Fitting a nanobody to an acyl carrier protein

The starting design is a 119-residue nanobody, modelled against the helices and neighbouring loops of an acyl carrier protein from Pseudomonas fluorescens. Every structure and outcome here is a computed prediction, untested at the bench.

Target sequence: MSGRGLMTRELIQKRVITVLGSHDKIPPEKLTLDSHFANDLGLNSLDVVEVMLAMEDEFGFEISDADAERLMCPSDIVQYIYDKEDIF

Starting nanobody, numbered sequentially along the chain: QVQLVESGGGLVQAGGSLRLSCAASGSISGITFEGWYRQAPGKQRELVATILGSGSILYADSVKGRFTISRDNAKNTVYLQMNSLKPEDTAVYYCRHRVRRDGRLQSYWGQGTQVTVSS

The nanobody's Phe33, Leu47, Leu52 and Leu58 cover a largely hydrophobic stretch of the target that includes Leu46, Val49 and Leu53. Its CDR2 loop hydrogen-bonds to the target's Asp65, while CDR3 brings arginines and Leu105 to an acidic patch formed by the target's Glu56, Asp57 and Glu62. Each mutant edits the incumbent, the best nanobody so far, and is compared with it.

1. What comes of changing leucine 58 to tryptophan and leucine 105 to arginine? Leu58, in CDR2, rests on the target's Ser45 and Leu46, and Leu105 on its Glu56, Phe61 and Glu62. The mutant is a much poorer predicted binder, with no reliable placement. Tryptophan may be too bulky, or arginine a poor substitute for hydrophobic packing, despite the acids nearby.

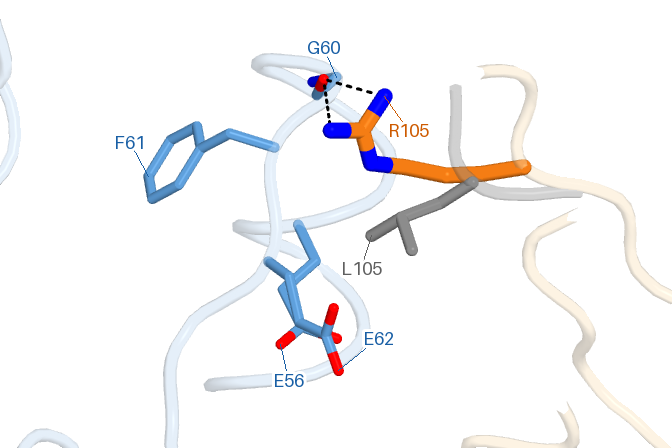
Leucine 105 to arginine near the target's Glu56, Phe61 and Glu62, with the old side chain gray, the new one orange and the target blue. The close-ups each come from a single predicted structure, whose polar contacts are dashed; only those that persist from model to model count as bonds in the text.

2. How about glycine 53 to serine with arginine 98 to leucine? Gly53's backbone hydrogen-bonds to the target's Asp65. Arg98 forms salt bridges with the target's Glu56 and Asp57 and bonds to its Leu53 backbone. This is a far poorer predicted binder, and its pose is uncertain. Leucine can make none of arginine's polar bonds, a likely cost.

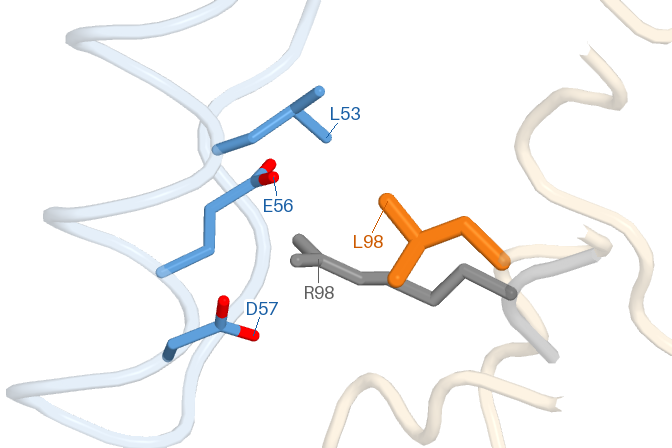
Arginine 98 to leucine, overlaid on the earlier pose, beside the target's Leu53, Glu56 and Asp57.

3. What if glycine 53 goes to lysine and arginine 100 to histidine? Gly53 holds the target's Asp65 through its backbone, and Arg100 pairs with the target's Glu62. The result is a better predicted binder and becomes the incumbent. Lys53 keeps the backbone bond, while His100 makes no lasting contact. Lysine may suit the acidic surroundings, but the contacts don't explain the gain.

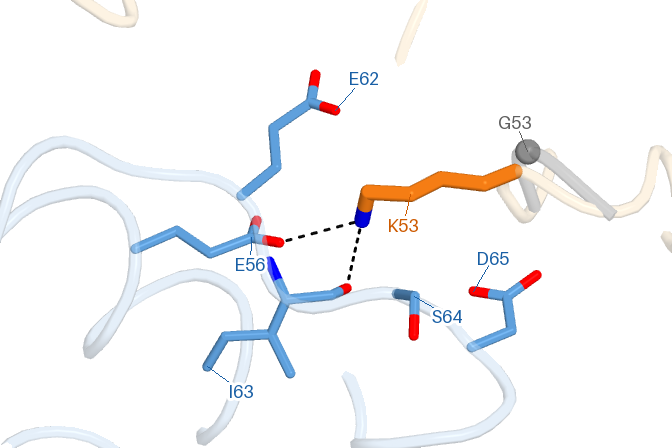
Glycine 53 to lysine, with the target's Glu56, Glu62 and Asp65.

4. Can tyrosine 59 go to methionine and arginine 98 to phenylalanine? Tyr59, in CDR2, only grazes the target's Leu46, whereas Arg98 pairs with its Glu56 and Asp57. The mutant comes out a much poorer predicted binder, without a dependable pose. An uncharged ring facing those acids seems the likelier problem.

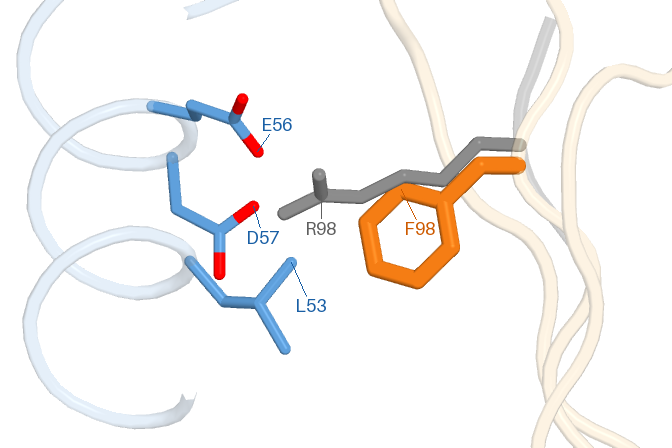
Arginine 98 to phenylalanine, overlaid on the earlier pose, near the target's Glu56 and Asp57.

5. What follows from leucine 52 to glycine and arginine 98 to proline? Leu52 lies against the target's Val49, and Arg98 bridges to its Glu56 and Asp57. The pair makes a far poorer predicted binder that cannot be placed with confidence. Glycine removes a hydrophobic side chain, proline removes a charge, and either could reshape its loop.

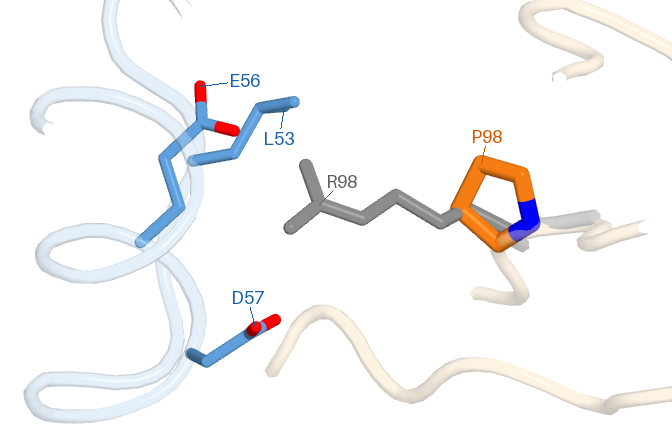
Arginine 98 to proline, overlaid on the earlier pose, with the target's Leu53, Glu56 and Asp57.

6. And glutamate 34 to methionine with arginine 98 to isoleucine? Glu34, in CDR1, has no stable partner on the target, while Arg98 has its salt bridges. This is a poorer predicted binder. Met34 makes no steady contact, Ile98 leans on the target's Leu53, and the nanobody's Tyr37 now touches and hydrogen-bonds to the target's Glu50. These contacts may partly offset the lost charge pairing.

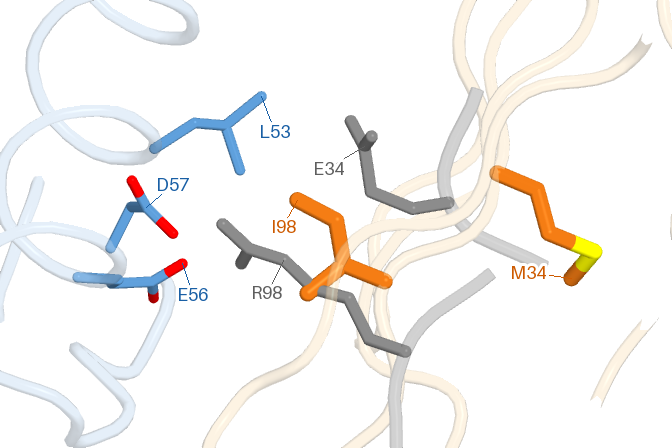
Arginine 98 to isoleucine and glutamate 34 to methionine, with the target's Leu53, Glu56 and Asp57.

7. What do arginine 96 to methionine and leucine 105 to phenylalanine do? Arg96 pairs with the target's Asp57, and Leu105 sits on its Glu56, Phe61 and Glu62. They give a better predicted binder, the new incumbent. Met96 has no steady contact, but Phe105 keeps leucine's partners and adds the target's Gly60, whose backbone now bonds to the nanobody's His100. The flat ring may cover this loop more fully, though neither edit is tested alone.

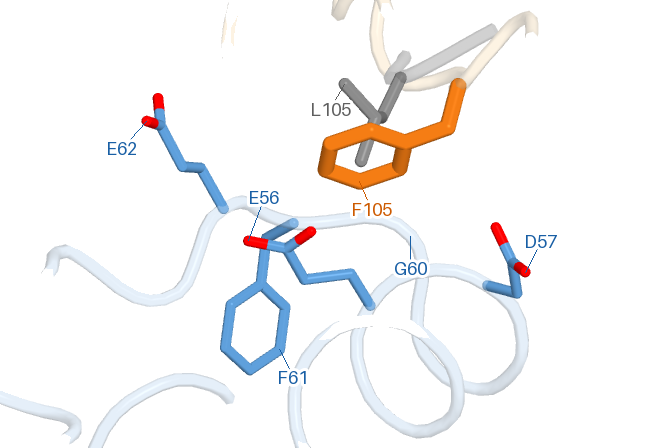
Leucine 105 to phenylalanine among the target's Glu56, Gly60, Phe61 and Glu62.

8. How do leucine 52 to methionine and serine 54 to asparagine fare? In the incumbent, Leu52 touches the target's Val49 and Asp65, and Ser54 bonds to Asp65 through both backbone and side chain. The mutant is a poorer predicted binder. Met52 keeps the same partners, but Asn54 loses the side-chain bond, suggesting that serine's short hydroxyl fits this acid better.

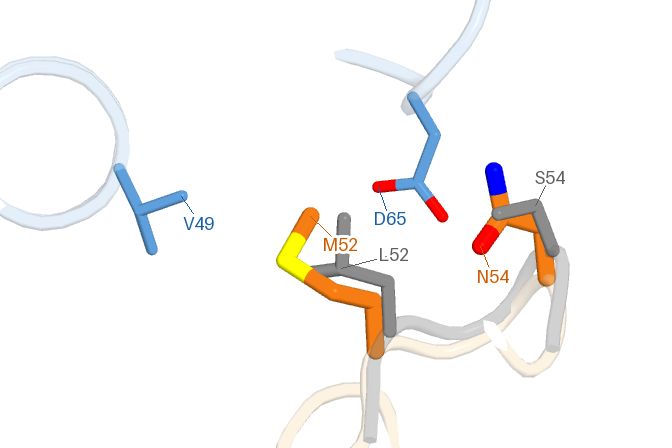
Serine 54 to asparagine and leucine 52 to methionine, by the target's Val49 and Asp65.

9. What about leucine 52 to asparagine and serine 54 to glycine? These CDR2 residues cover the target's Val49 and hold its Asp65. A much poorer predicted binder results, with no trustworthy pose. Putting a polar amide against valine and removing the hydroxyl could both contribute.

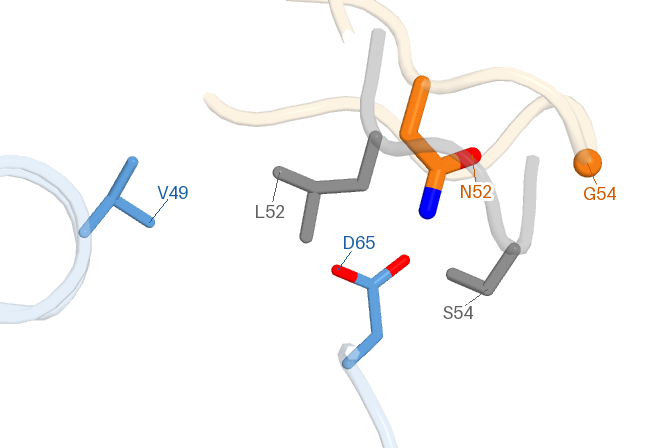
Leucine 52 to asparagine and serine 54 to glycine, overlaid on the earlier pose, near the target's Val49 and Asp65.

10. What happens with phenylalanine 33 to leucine and leucine 58 to arginine? Phe33, in CDR1, covers the target's Val49 and Leu53, and Leu58 its Ser45 and Leu46. This is a far poorer predicted binder, and its position is unresolved. Less hydrophobic cover, plus a long charged side chain beside a leucine, plausibly undermines the packing.

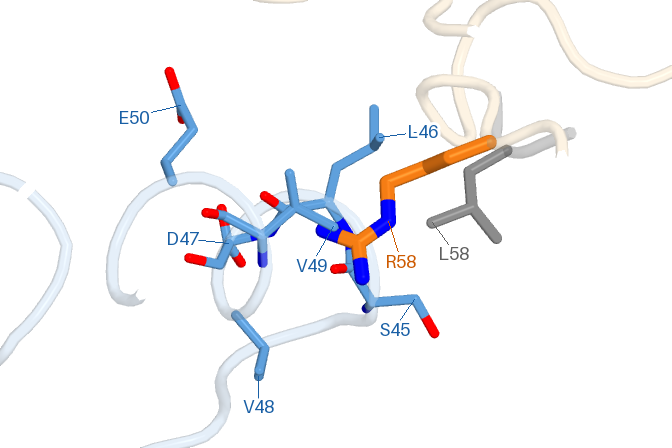
Leucine 58 to arginine, overlaid on the earlier pose, near the target's Ser45 and Leu46.

11. Where do threonine 32 to tyrosine and phenylalanine 105 to tryptophan lead? Thr32, in CDR1, touches the target's Glu62, and Phe105 spans its Glu56 and Gly60 to Glu62. They yield a poorer predicted binder. Tyr32 adds packing and a hydrogen bond to the target's Glu56, but Trp105 retains only Gly60 and Phe61. The nanobody's Ser54 loses its side-chain bond and packing, and His100 its bond, so the larger rings may shift the whole fit.

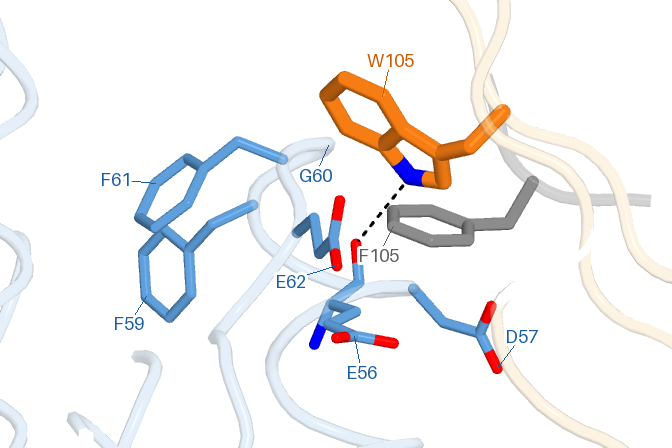
Phenylalanine 105 to tryptophan, with the target's Glu56, Gly60, Phe61 and Glu62.

12. What is the effect of serine 54 to tyrosine and phenylalanine 105 to glycine? Ser54 bonds to the target's Asp65, and Phe105 covers the loop around its Phe61. The mutant is a much poorer predicted binder with no settled pose. Tyrosine probably overshoots serine's bonding position, and glycine leaves no side chain to pack.

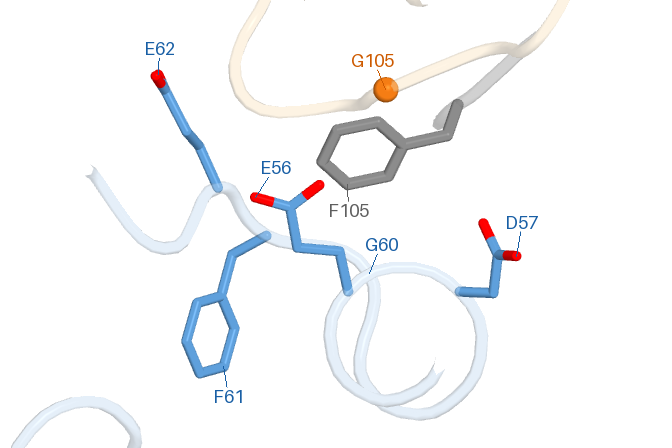
Phenylalanine 105 to glycine, near the target's Glu56, Gly60, Phe61 and Glu62.

13. How does arginine 98 to lysine go with glycine 103 to lysine? Arg98 engages the target's Leu53, Glu56 and Asp57, while Gly103, also in CDR3, just brushes its Gly60. Together they make a far poorer predicted binder, not reliably placed. Charge alone may not replace arginine's broad, branched bonding group, though losing glycine could also strain the loop.

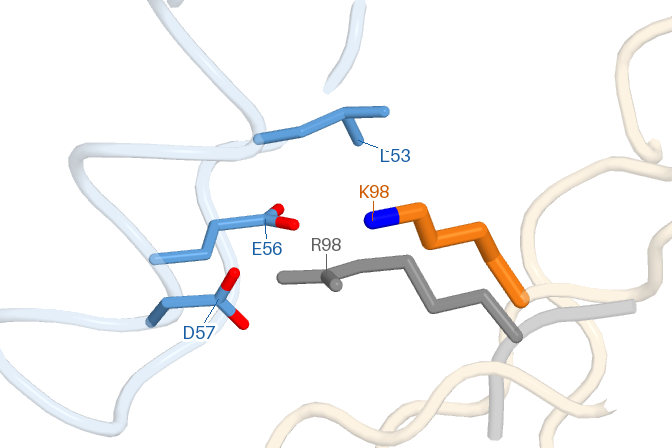
Arginine 98 to lysine, overlaid on the earlier pose, beside the target's Leu53, Glu56 and Asp57.

14. What of threonine 32 to isoleucine and lysine 53 to arginine? Thr32 touches the target's Glu62, and Lys53 by now forms a salt bridge to that acid alongside its backbone bond to the target's Asp65. This is a much poorer predicted binder, lacking a clear pose. The swaps look mild, and the known contacts don't explain so large a drop.

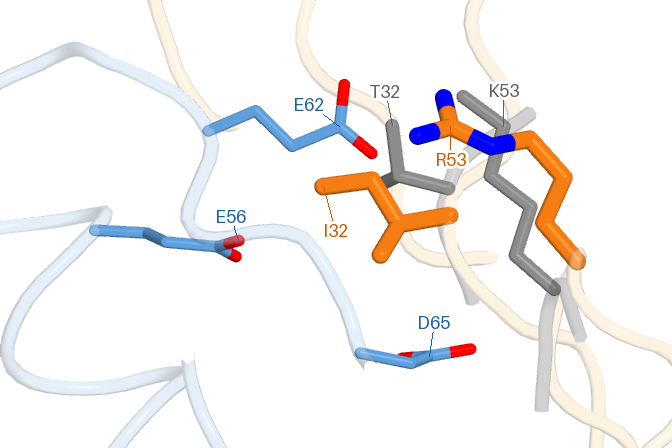
Lysine 53 to arginine and threonine 32 to isoleucine, overlaid on the earlier pose, with the target's Glu56, Glu62 and Asp65.

15. Can leucine 58 go to tyrosine and arginine 98 to phenylalanine? Leu58 meets the target's Ser45 and Leu46, and Arg98 its Leu53, Glu56 and Asp57. The outcome is a far poorer predicted binder whose placement is in doubt. Phenylalanine gives up the salt bridges, and tyrosine may crowd a site sized for leucine.

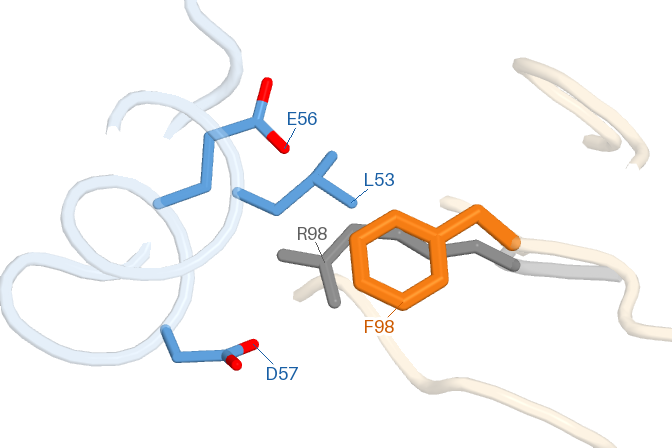
Arginine 98 to phenylalanine, overlaid on the earlier pose, by the target's Leu53, Glu56 and Asp57.

16. What if histidine 100 returns to arginine and phenylalanine 105 goes to histidine? His100 bonds to the target's Gly60 backbone and touches its Phe61, which Phe105 also covers. The mutant is a much poorer predicted binder. Arg100 regains the salt bridge to the target's Glu62 and touches Phe61, while His105 bonds to Glu62's backbone but leaves Gly60 and Phe61. The new polar bonds apparently cannot make up for the lost hold on Gly60 and the thinner packing.

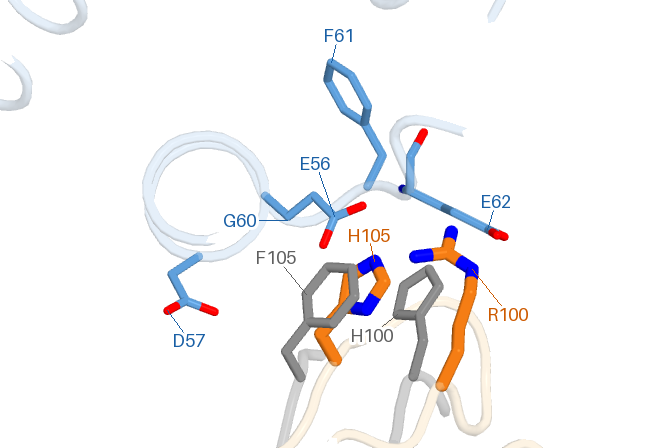
Phenylalanine 105 to histidine and histidine 100 to arginine, with the target's Glu56, Gly60, Phe61 and Glu62.

17. What comes of glycine 30 to aspartate and serine 56 to threonine? Neither Gly30 in CDR1 nor Ser56 in CDR2 makes a lasting contact with the target. This is a better predicted binder and takes over as incumbent. The new residues also lack steady contacts, so the interface offers no explanation, though they might stabilize their loops.

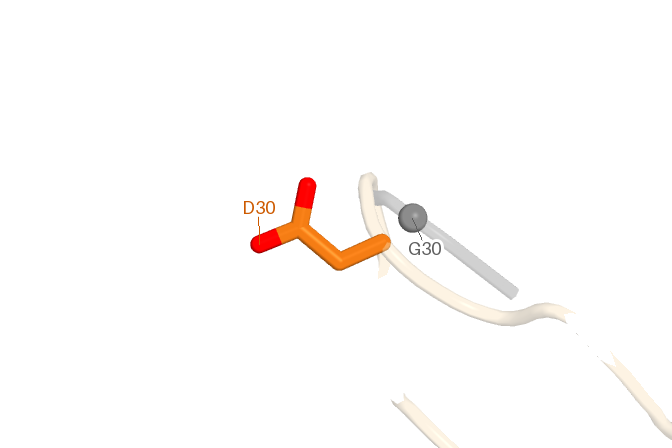
Glycine 30 to aspartate, with no target residue near enough to draw.

18. And leucine 52 to serine with leucine 58 to tryptophan? Leu52 rests on the target's Val49 and Asp65, and Leu58 on its Ser45 and Leu46. They produce a far poorer predicted binder without a convincing pose. Serine is probably too small and polar for its site, and tryptophan too large.

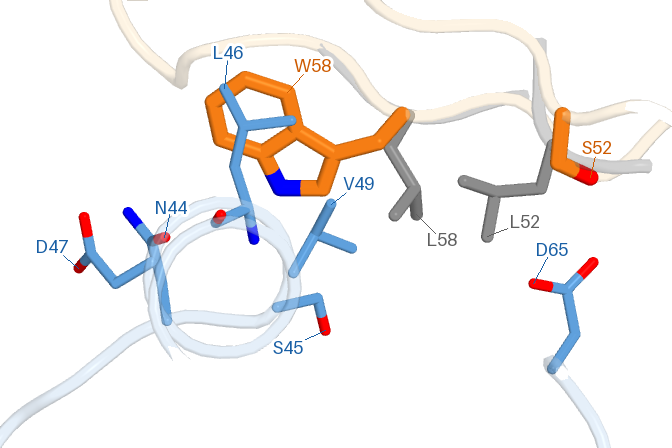
Leucine 58 to tryptophan and leucine 52 to serine, overlaid on the earlier pose, near the target's Ser45, Leu46, Val49 and Asp65.

The best design overall is mutant 17, a far better predicted binder than the start, with a confidently modelled interface. It carries Asp30, Lys53, Thr56, Met96, His100 and Phe105.

Final nanobody: QVQLVESGGGLVQAGGSLRLSCAASGSISDITFEGWYRQAPGKQRELVATILKSGTILYADSVKGRFTISRDNAKNTVYLQMNSLKPEDTAVYYCMHRVHRDGRFQSYWGQGTQVTVSS

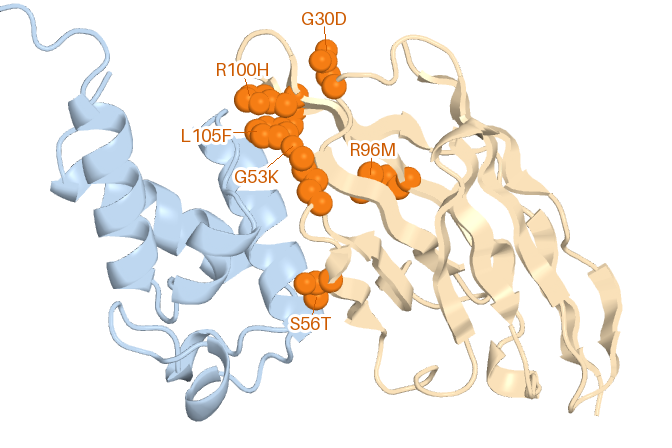
The final complex, with the target pale blue, the nanobody pale orange and side chains that differ from the start as orange spheres.

What does this target want? Since edits came in pairs, the lessons for single positions are inferences. The predictions favor hydrophobic cover over the target's Leu46, Val49 and Leu53, supplied by the nanobody's Phe33 and leucines 47, 52 and 58. They disfavor small or polar residues at 52 and bulky or charged ones at 58.

On the acidic side, they favor the nanobody's Arg98 against the target's Glu56 and Asp57, as every mutant replacing it is a poorer predicted binder. They also favor Ser54's small hydroxyl at the target's Asp65, and Lys53 beside Thr32 at its Glu62. Over the target's Gly60 and Phe61, they prefer His100 with Phe105, rather than a larger, more polar or missing side chain at 105. Simply adding positive charge is not favored: the starting arginines at 96 and 100 both prove replaceable, and placement appears to matter more than the number of salt bridges.